# Designing a Minibinder Against DsdC

Our target is DsdC, a DNA-binding transcriptional regulator from Enterobacterales that controls genes for D-serine use. The stretch we work with may be only one domain of it.

Target sequence: MEPLREIRNRLLNGWQLSKMHTFEVAARHQSFALAAEELSLSPSAVSHRINQLEEELGIQLFVRSHRKVELTHEGKRVYWALKSSLDTLNQEILDIKIRSYRER

The binder is an 81-residue minibinder made of helices, and it starts like this.

Starting binder sequence: SMSPQARRDQALLKRVQRRAMRNFVAYLASPEYKGLSPKEKARRFKEKQEEFADALLEVLEPRPKLARAFLAALNRDDALN

The two are predicted to dock like this:
């Protein structure tokens, strides 16, 4: 009972959206290291979230090479599809933080 | 080591999670969603988050061991920050 309530809260508070947000930042920078810097995550955490999202979607989002991280054809389509929704997500995350601060 | 039932439960969860995520992303990409006002986008977005959560919870509710493992994985991902 309590685990299910906690899981529901986590899913509704944007758990699946953190992977999509990480993807947007990495795609915008074309660099996992720069995305890690912006998100205040380790590079391995960025890579982990991207891998999970790729597995969940069943496609590769990035072509990884020695020098560059580039979007695949499917990666570009997913990026464009998510862009406005990820902007809405960023506003909702900010709103949640403001509410938590005021509910002291 | 996991029991055969635990492995089947995990495989089911992964399949449901994959389908739910694909459906969520496909909806956000749809002409219907893109054509909504910002206020309607926010409302529909929340509805789809609830649908995603409901799909996963339907699998987890009768499987408390799987639910605890899933929550532990969520907590582990948060700790990677």

Every structure and every outcome in this talk comes from computation; nothing here has been measured at the bench.

Now the site. Much of it is greasy: the target offers L4, I7, L11, W15, M20, L57 and L82. Charge is threaded through that surface, with R8 and R10 on one side and E55 and E56 on another. The binder lays helix 1 along M20, E56 and L57, and helix 3 across L4 to L17. Helix 4 runs past I7 and R10 towards A45.

In each round, substitutions are made in the best design so far, which I call the template. A change joins the template only if the result is predicted to be better. Try to guess each outcome before I give it.

## Helices 3 and 4 beside L4 and L12

We begin on the binder's helix 3 with Q49D. In the template, the Q49 side chain hydrogen-bonds to the backbone of the target's L12.

The variant is a better predicted binder, and D49 enters the template. Yet the new side chain makes only slight contact with L11, L12 and Q16. Elsewhere, the binder's M21 and L28 now pack against M20, and A42 against E92. Those gains may help, but the contacts at position 49 itself don't explain the result.

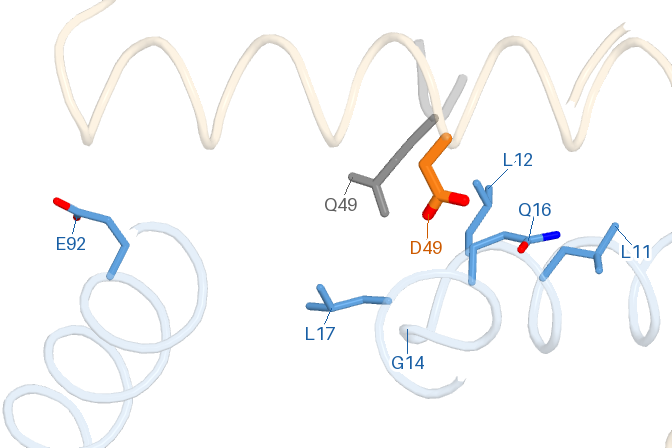
Close-up of Q49D, with the old side chain in gray, the new one in orange and target residues L11, L12, G14, Q16, L17 and E92 in blue. Each close-up shows one of several predicted models, with close polar atoms joined by dashes; the text goes by what most predictions agree on, which may be fewer bonds.

Next is A67V, on helix 4. A67 lightly touches the target's L4 and I7.

This one is predicted to bind about as tightly as the template, which stays as it is. V67 does pack against P3 and L4, as a larger greasy side chain might. Meanwhile the binder's L57 gains L11 but gives up I7, so the modelled contacts are perhaps exchanged more than added.

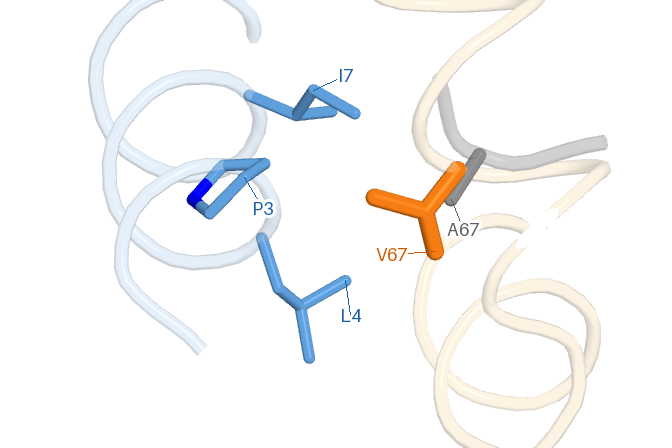
Close-up of A67V beside target residues P3, L4 and I7.

Back on helix 3, the substitution is E61A. E61 packs against the target's L4 and has no charged partner there.

Again the computed outcome is level with the template, and E61 remains. A61 keeps only a light touch on L4. With no salt bridge to lose, removing the charge probably costs little.

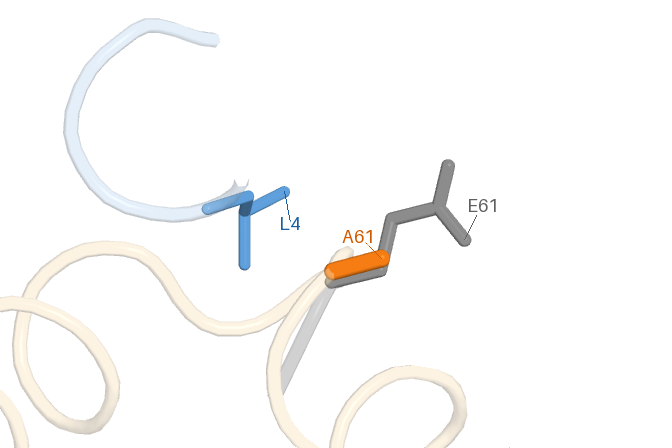
Close-up of E61A beside target residue L4.

## Helix 4, from R10 to S42

We move to the end of helix 4 for L80T. L80 packs on the target's A45 and H48, and its backbone hydrogen-bonds to S42.

The substitution is computed to be unfavorable, and L80 stays. T80 only grazes S42 and A45, and the backbone hydrogen bond is gone. Threonine is smaller and more polar than leucine, which likely leaves this greasy contact poorly filled.

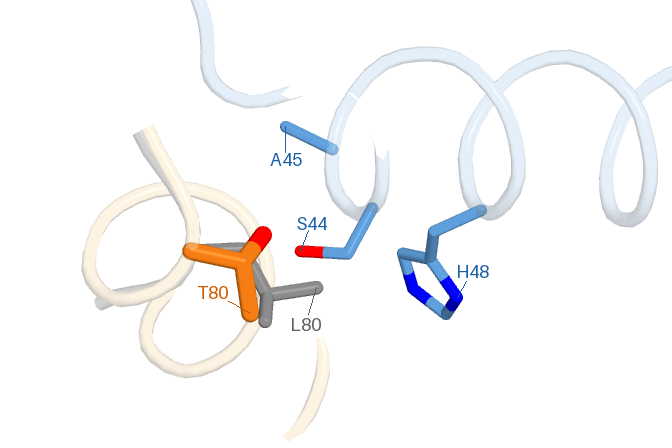
Close-up of L80T beside target residues S44, A45 and H48.

The following round carries two substitutions, P38V on helix 3 and L74V on helix 4. P38 packs on the target's T88. L74 packs on R10 and W15, and its backbone hydrogen-bonds to R10.

Together they are predicted to bind more weakly, so neither is kept. V38 still packs on T88, and V74 still packs on R10 and W15, but the backbone hydrogen bond to R10 is lost. So are D77's packing on H48 and the backbone hydrogen bond from L80 to S42. Those losses may account for the result, though the pair can't tell us which substitution is responsible.

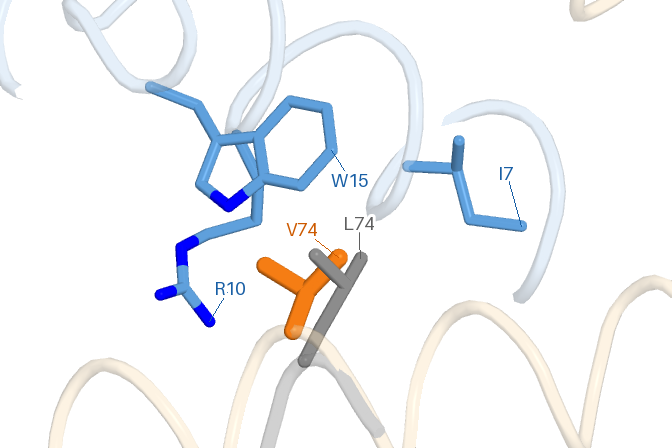
Close-up of L74V beside target residues I7, R10 and W15.

Another pair follows: F52A on helix 3 and L80F on helix 4. F52 packs on the target's W15 and Q16, while L80 has the contacts with S42, A45 and H48 that we have just seen.

The double variant is a poorer predicted binder, and the template holds. A52 has no lasting contact with the target. F80 keeps A45 but loses H48 and the backbone hydrogen bond to S42. The lost aromatic surface at position 52 is one plausible cause, and a poor fit at position 80 is another; this round doesn't separate them.

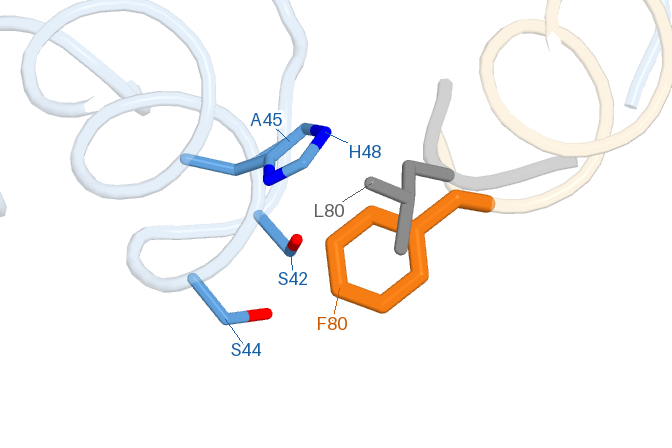
Close-up of L80F beside target residues S42, S44, A45 and H48.

## Leucines facing M20 and I7

On helix 1 we try L28K. L28 packs on the target's M20, in a largely greasy neighborhood.

The prediction is much weaker binding, and L28 stays. The model can't place this variant reliably, so there are no new contacts to interpret. A likely reason is that lysine brings a positive charge to a place where leucine offered only greasy surface.

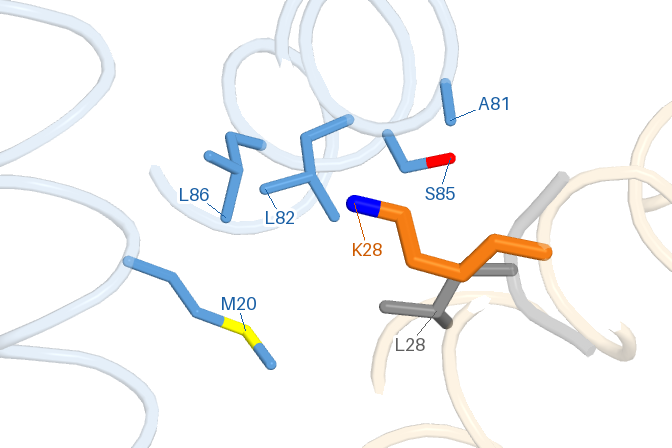
Close-up of L28K, laid onto the earlier design's pose, beside target residues M20, A81, L82, S85 and L86.

On helix 3 the substitution is L60S. L60 packs on the target's I7.

This too is computed to be strongly unfavorable, and leucine remains in the template. Once more the model doesn't commit to a binding arrangement. Serine is small and polar, so it probably can't replace the greasy contact with I7.

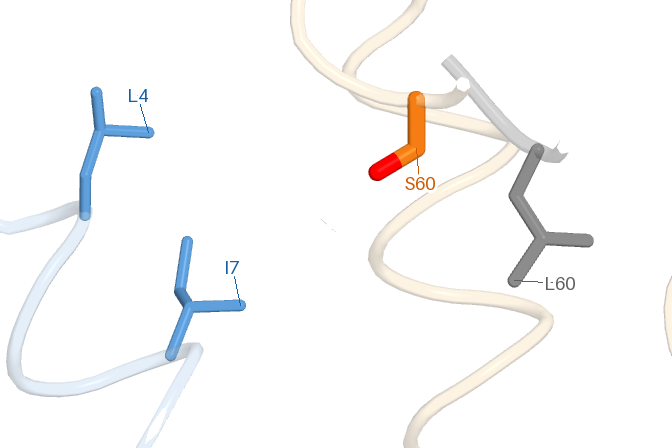
Close-up of L60S beside target residues L4 and I7.

## Around R10 and the end of helix 4

Now we have A29G on helix 1 together with N75D on helix 4. A29 packs on the target's A81, and N75 hydrogen-bonds to R10.

The pair is predicted to bind more tightly, and both substitutions join the template. G29 retains only a faint contact with A81, while D75 forms a salt bridge with R10. Some contacts disappear elsewhere: L80's backbone hydrogen bond to S42, and N81's packing on L41. Pairing a negative aspartate with a positive arginine is the more obvious source of the gain, but the two changes weren't tested apart.

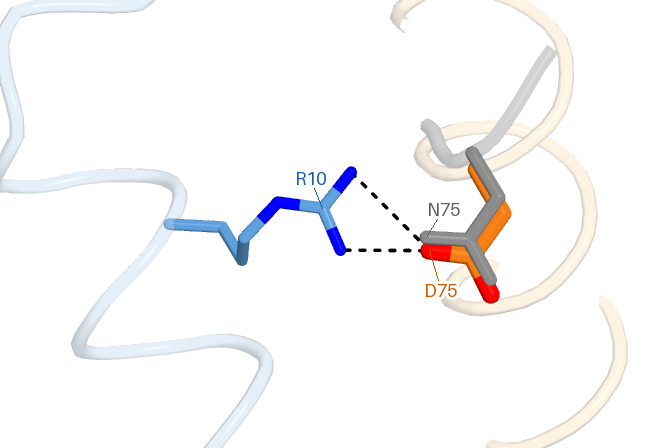
Close-up of N75D beside target residue R10.

From this new template, the next round combines L74A with N81S, in the loop after helix 4. L74 packs on the target's R10 and W15 and has its backbone hydrogen bond to R10. N81 hydrogen-bonds to R49.

The outcome is a poorer predicted binder, so L74 and N81 both stay. A74 keeps the backbone hydrogen bond but loses the packing on R10 and W15. S81 touches L41, S42, A45 and R49 only lightly, without the hydrogen bond to R49. F70 also shifts, gaining W15 and losing L11. Smaller side chains at both positions probably leave less contact, but the blame can't be divided between them.

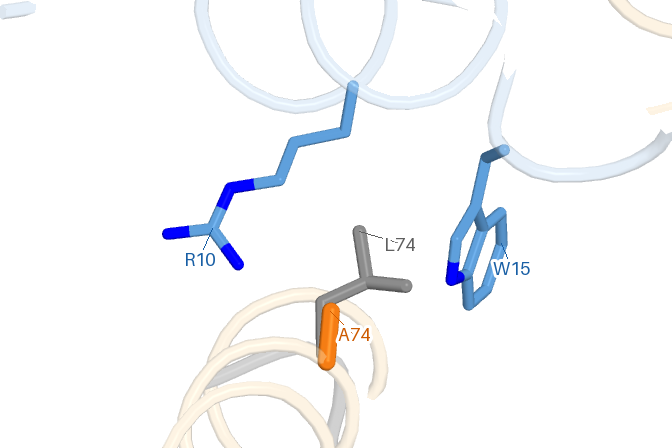
Close-up of L74A beside target residues R10 and W15.

## Helix 1 at E55 and E56, helix 3 at L89

Helix 1 receives two substitutions, K14W and Q17F. K14 forms a salt bridge with the target's E55, and Q17 both hydrogen-bonds to E56 and packs on it.

Binding is predicted to be far weaker, and the template keeps K14 and Q17. No dependable arrangement emerges for the variant, so its contacts can't be read. Two large aromatics have replaced polar side chains beside two acidic residues, which likely suits this spot badly. Which of them does more harm is unknown.

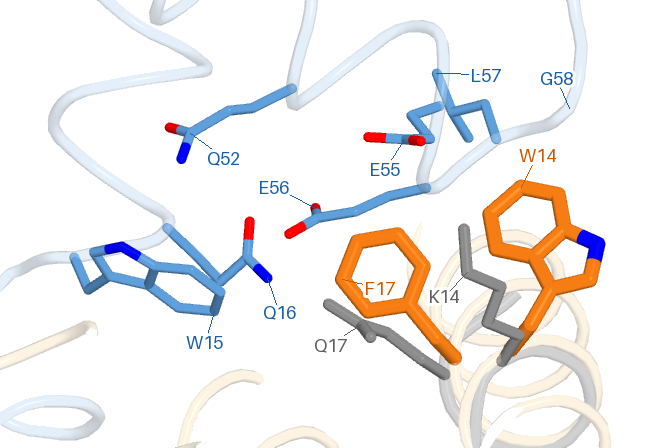
Close-up of Q17F and K14W, laid onto the earlier design's pose, beside target residues W15, Q16, Q52, E55, E56, L57 and G58.

On helix 3 comes A42Y. A42 only lightly touches the target's L89 and I96.

The larger residue makes a much poorer predicted binder, and A42 remains. That's instructive, because Y42 gains contacts, packing on L89 and E92. At the same time, Q17 loses both its hydrogen bond and its packing on E56, and R18 no longer packs on L57. Tyrosine's bulk may disturb the fit of helix 1, so a local gain comes with losses elsewhere.

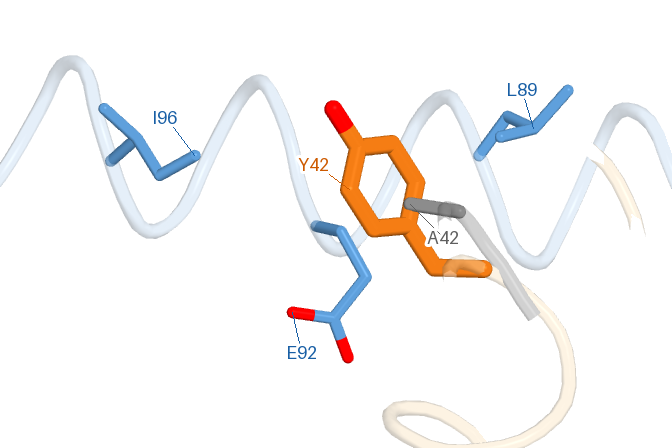
Close-up of A42Y beside target residues L89, E92 and I96.

We return to helix 1 for M21R. M21 packs on the target's Q16, M20, E56 and L57.

The arginine is predicted to bind far more weakly, and M21 is retained. On paper R21 looks well connected: it keeps those four neighbors, adds L53 and forms a salt bridge with E56. But it also sits close to K19, another positive charge. That repulsion, along with placing charge among greasy residues, may outweigh the salt bridge.

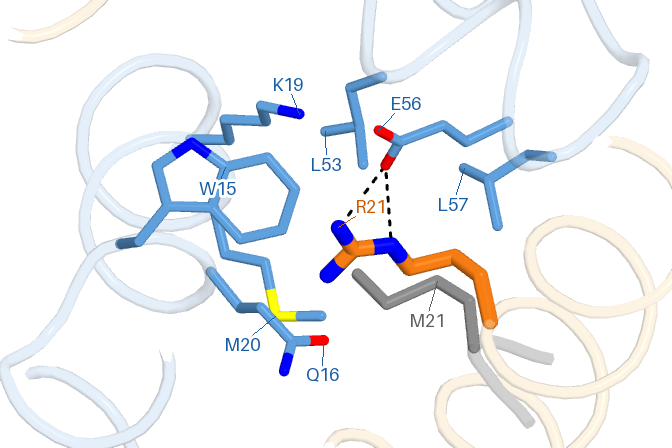
Close-up of M21R beside target residues W15, Q16, K19, M20, L53, E56 and L57.

## Helix 2 beside W80 and S84

The binder's short helix 2 gives us K34Q. K34 makes slight contact with the target's W80 and S84.

The computed result is essentially unchanged, and lysine stays in the template. Q34 does hydrogen-bond to S84, and L80 regains its backbone hydrogen bond to S42. Against that, L28 loses a backbone hydrogen bond to S85. Gains and losses may roughly cancel.

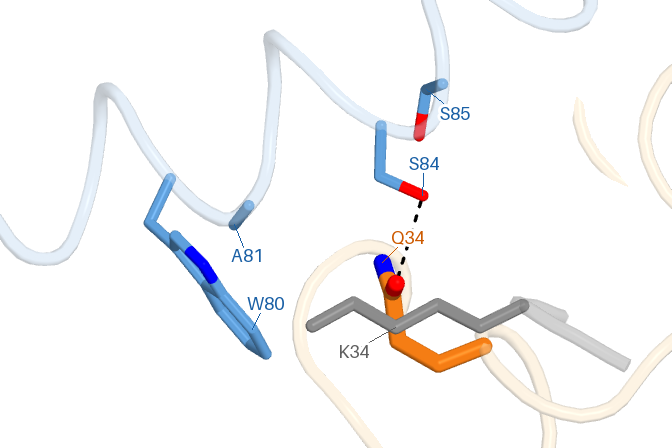
Close-up of K34Q beside target residues W80, A81, S84 and S85.

## M20, I7 and E55 from helices 1 and 3

Here is F24M, on helix 1. F24 packs on the target's M20.

The substitution is computed to be favorable, and M24 enters the template. It still packs on M20, so the direct contact is preserved. Around it, R18 forms a salt bridge with E55, and M21 adds packing on K19 and L53. In exchange, Q17 gives up its contacts with E56, and R18 its packing on L57. One greasy side chain replaces another here, and the new salt bridge is a possible reason for the gain.

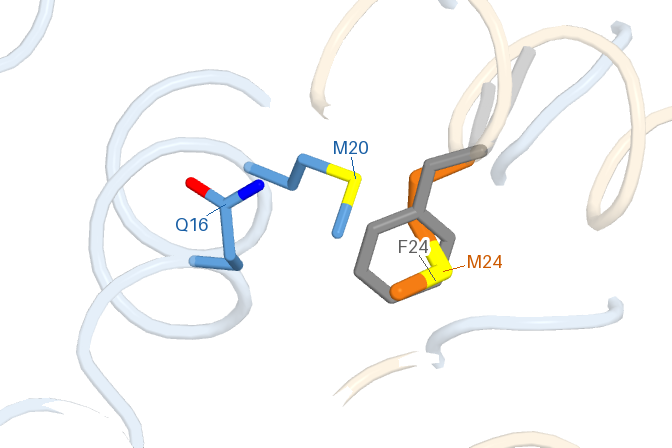
Close-up of F24M beside target residues Q16 and M20.

Position 60 on helix 3 returns with L60Q. As before, L60 packs on the target's I7.

Glutamine is predicted to be far worse, and L60 stays. As with serine, the model finds no arrangement it can trust. Glutamine is much larger than serine, so the feature the two share, polarity, is the likelier problem beside I7.

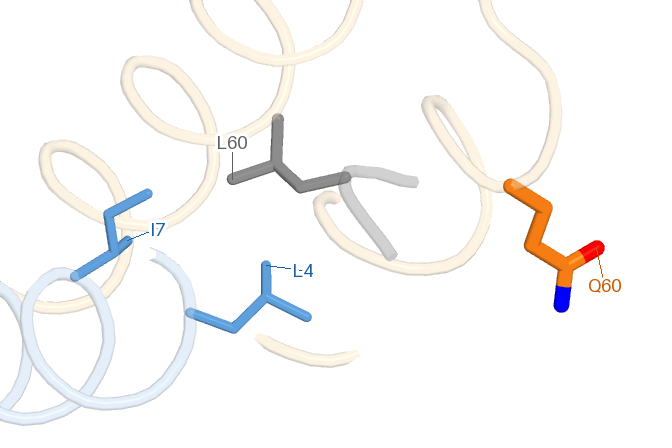
Close-up of L60Q, laid onto the earlier design's pose, beside target residues L4 and I7.

On helix 1 we then take R18Q. In the current template, R18 forms a salt bridge with the target's E55 and packs on E56.

The variant is predicted to bind more weakly, so R18 remains. Q18 still packs on E56 and hydrogen-bonds to the backbone of E55, but it can't form a salt bridge. K14 takes up a salt bridge with E55 instead, while M21 loses K19. Losing arginine's positive charge beside two glutamates probably matters, even with K14 stepping in.

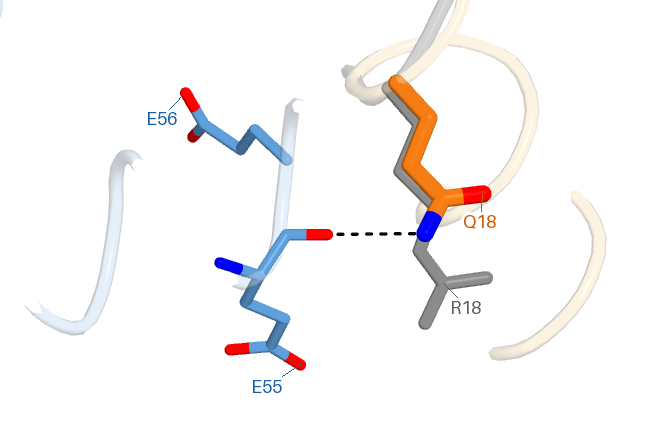
Close-up of R18Q beside target residues E55 and E56.

## The whole interface

The best design carries Q49D, A29G, N75D and F24M. It is predicted to bind far more tightly than the starting binder, and its modelled interface is confident.

Final binder sequence: SMSPQARRDQALLKRVQRRAMRNMVAYLGSPEYKGLSPKEKARRFKEKDEEFADALLEVLEPRPKLARAFLAALDRDDALN

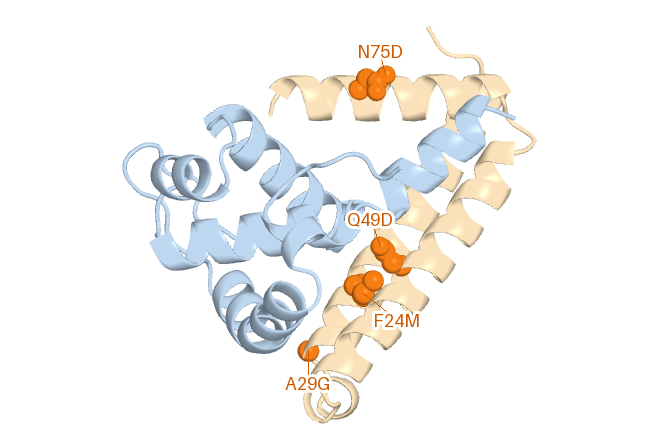
The whole final complex, with the target in pale blue, the binder in pale orange and the side chains that differ from the start as orange spheres.

So what does this target want from a binder? Above all, the predictions favor greasy side chains where the target is greasy. L60 should stay hydrophobic against I7, since both polar replacements fail badly. L28 is best kept free of positive charge near M20. Methionine suits position 24 better than phenylalanine, and position 21 favors methionine over arginine, even though arginine finds a partner in E56.

On helix 4, leucine is favored at position 80 against A45 and H48: threonine alone is worse, and phenylalanine is worse in a pair. Leucine at 74 also looks valuable beside R10 and W15, but valine and alanine were each tried only alongside another change. The same doubt covers F52, P38 and N81.

Charge should complement the target. An acid at position 75 is a sensible partner for R10, though its benefit was never separated from that of G29. Arginine is favored at 18, near E55 and E56, and the predictions advise against putting large aromatics at 14 and 17 together. Aspartate is favored at 49 for reasons the contacts don't reveal.

Size needs watching too. Position 42 favors small alanine over tyrosine, despite the extra contacts tyrosine makes. Positions 34, 61 and 67 tolerate the changes tried, so they offer some freedom. The broader lesson is that a new contact is not, by itself, a better predicted binder: ask what the rest of the interface gives up for it.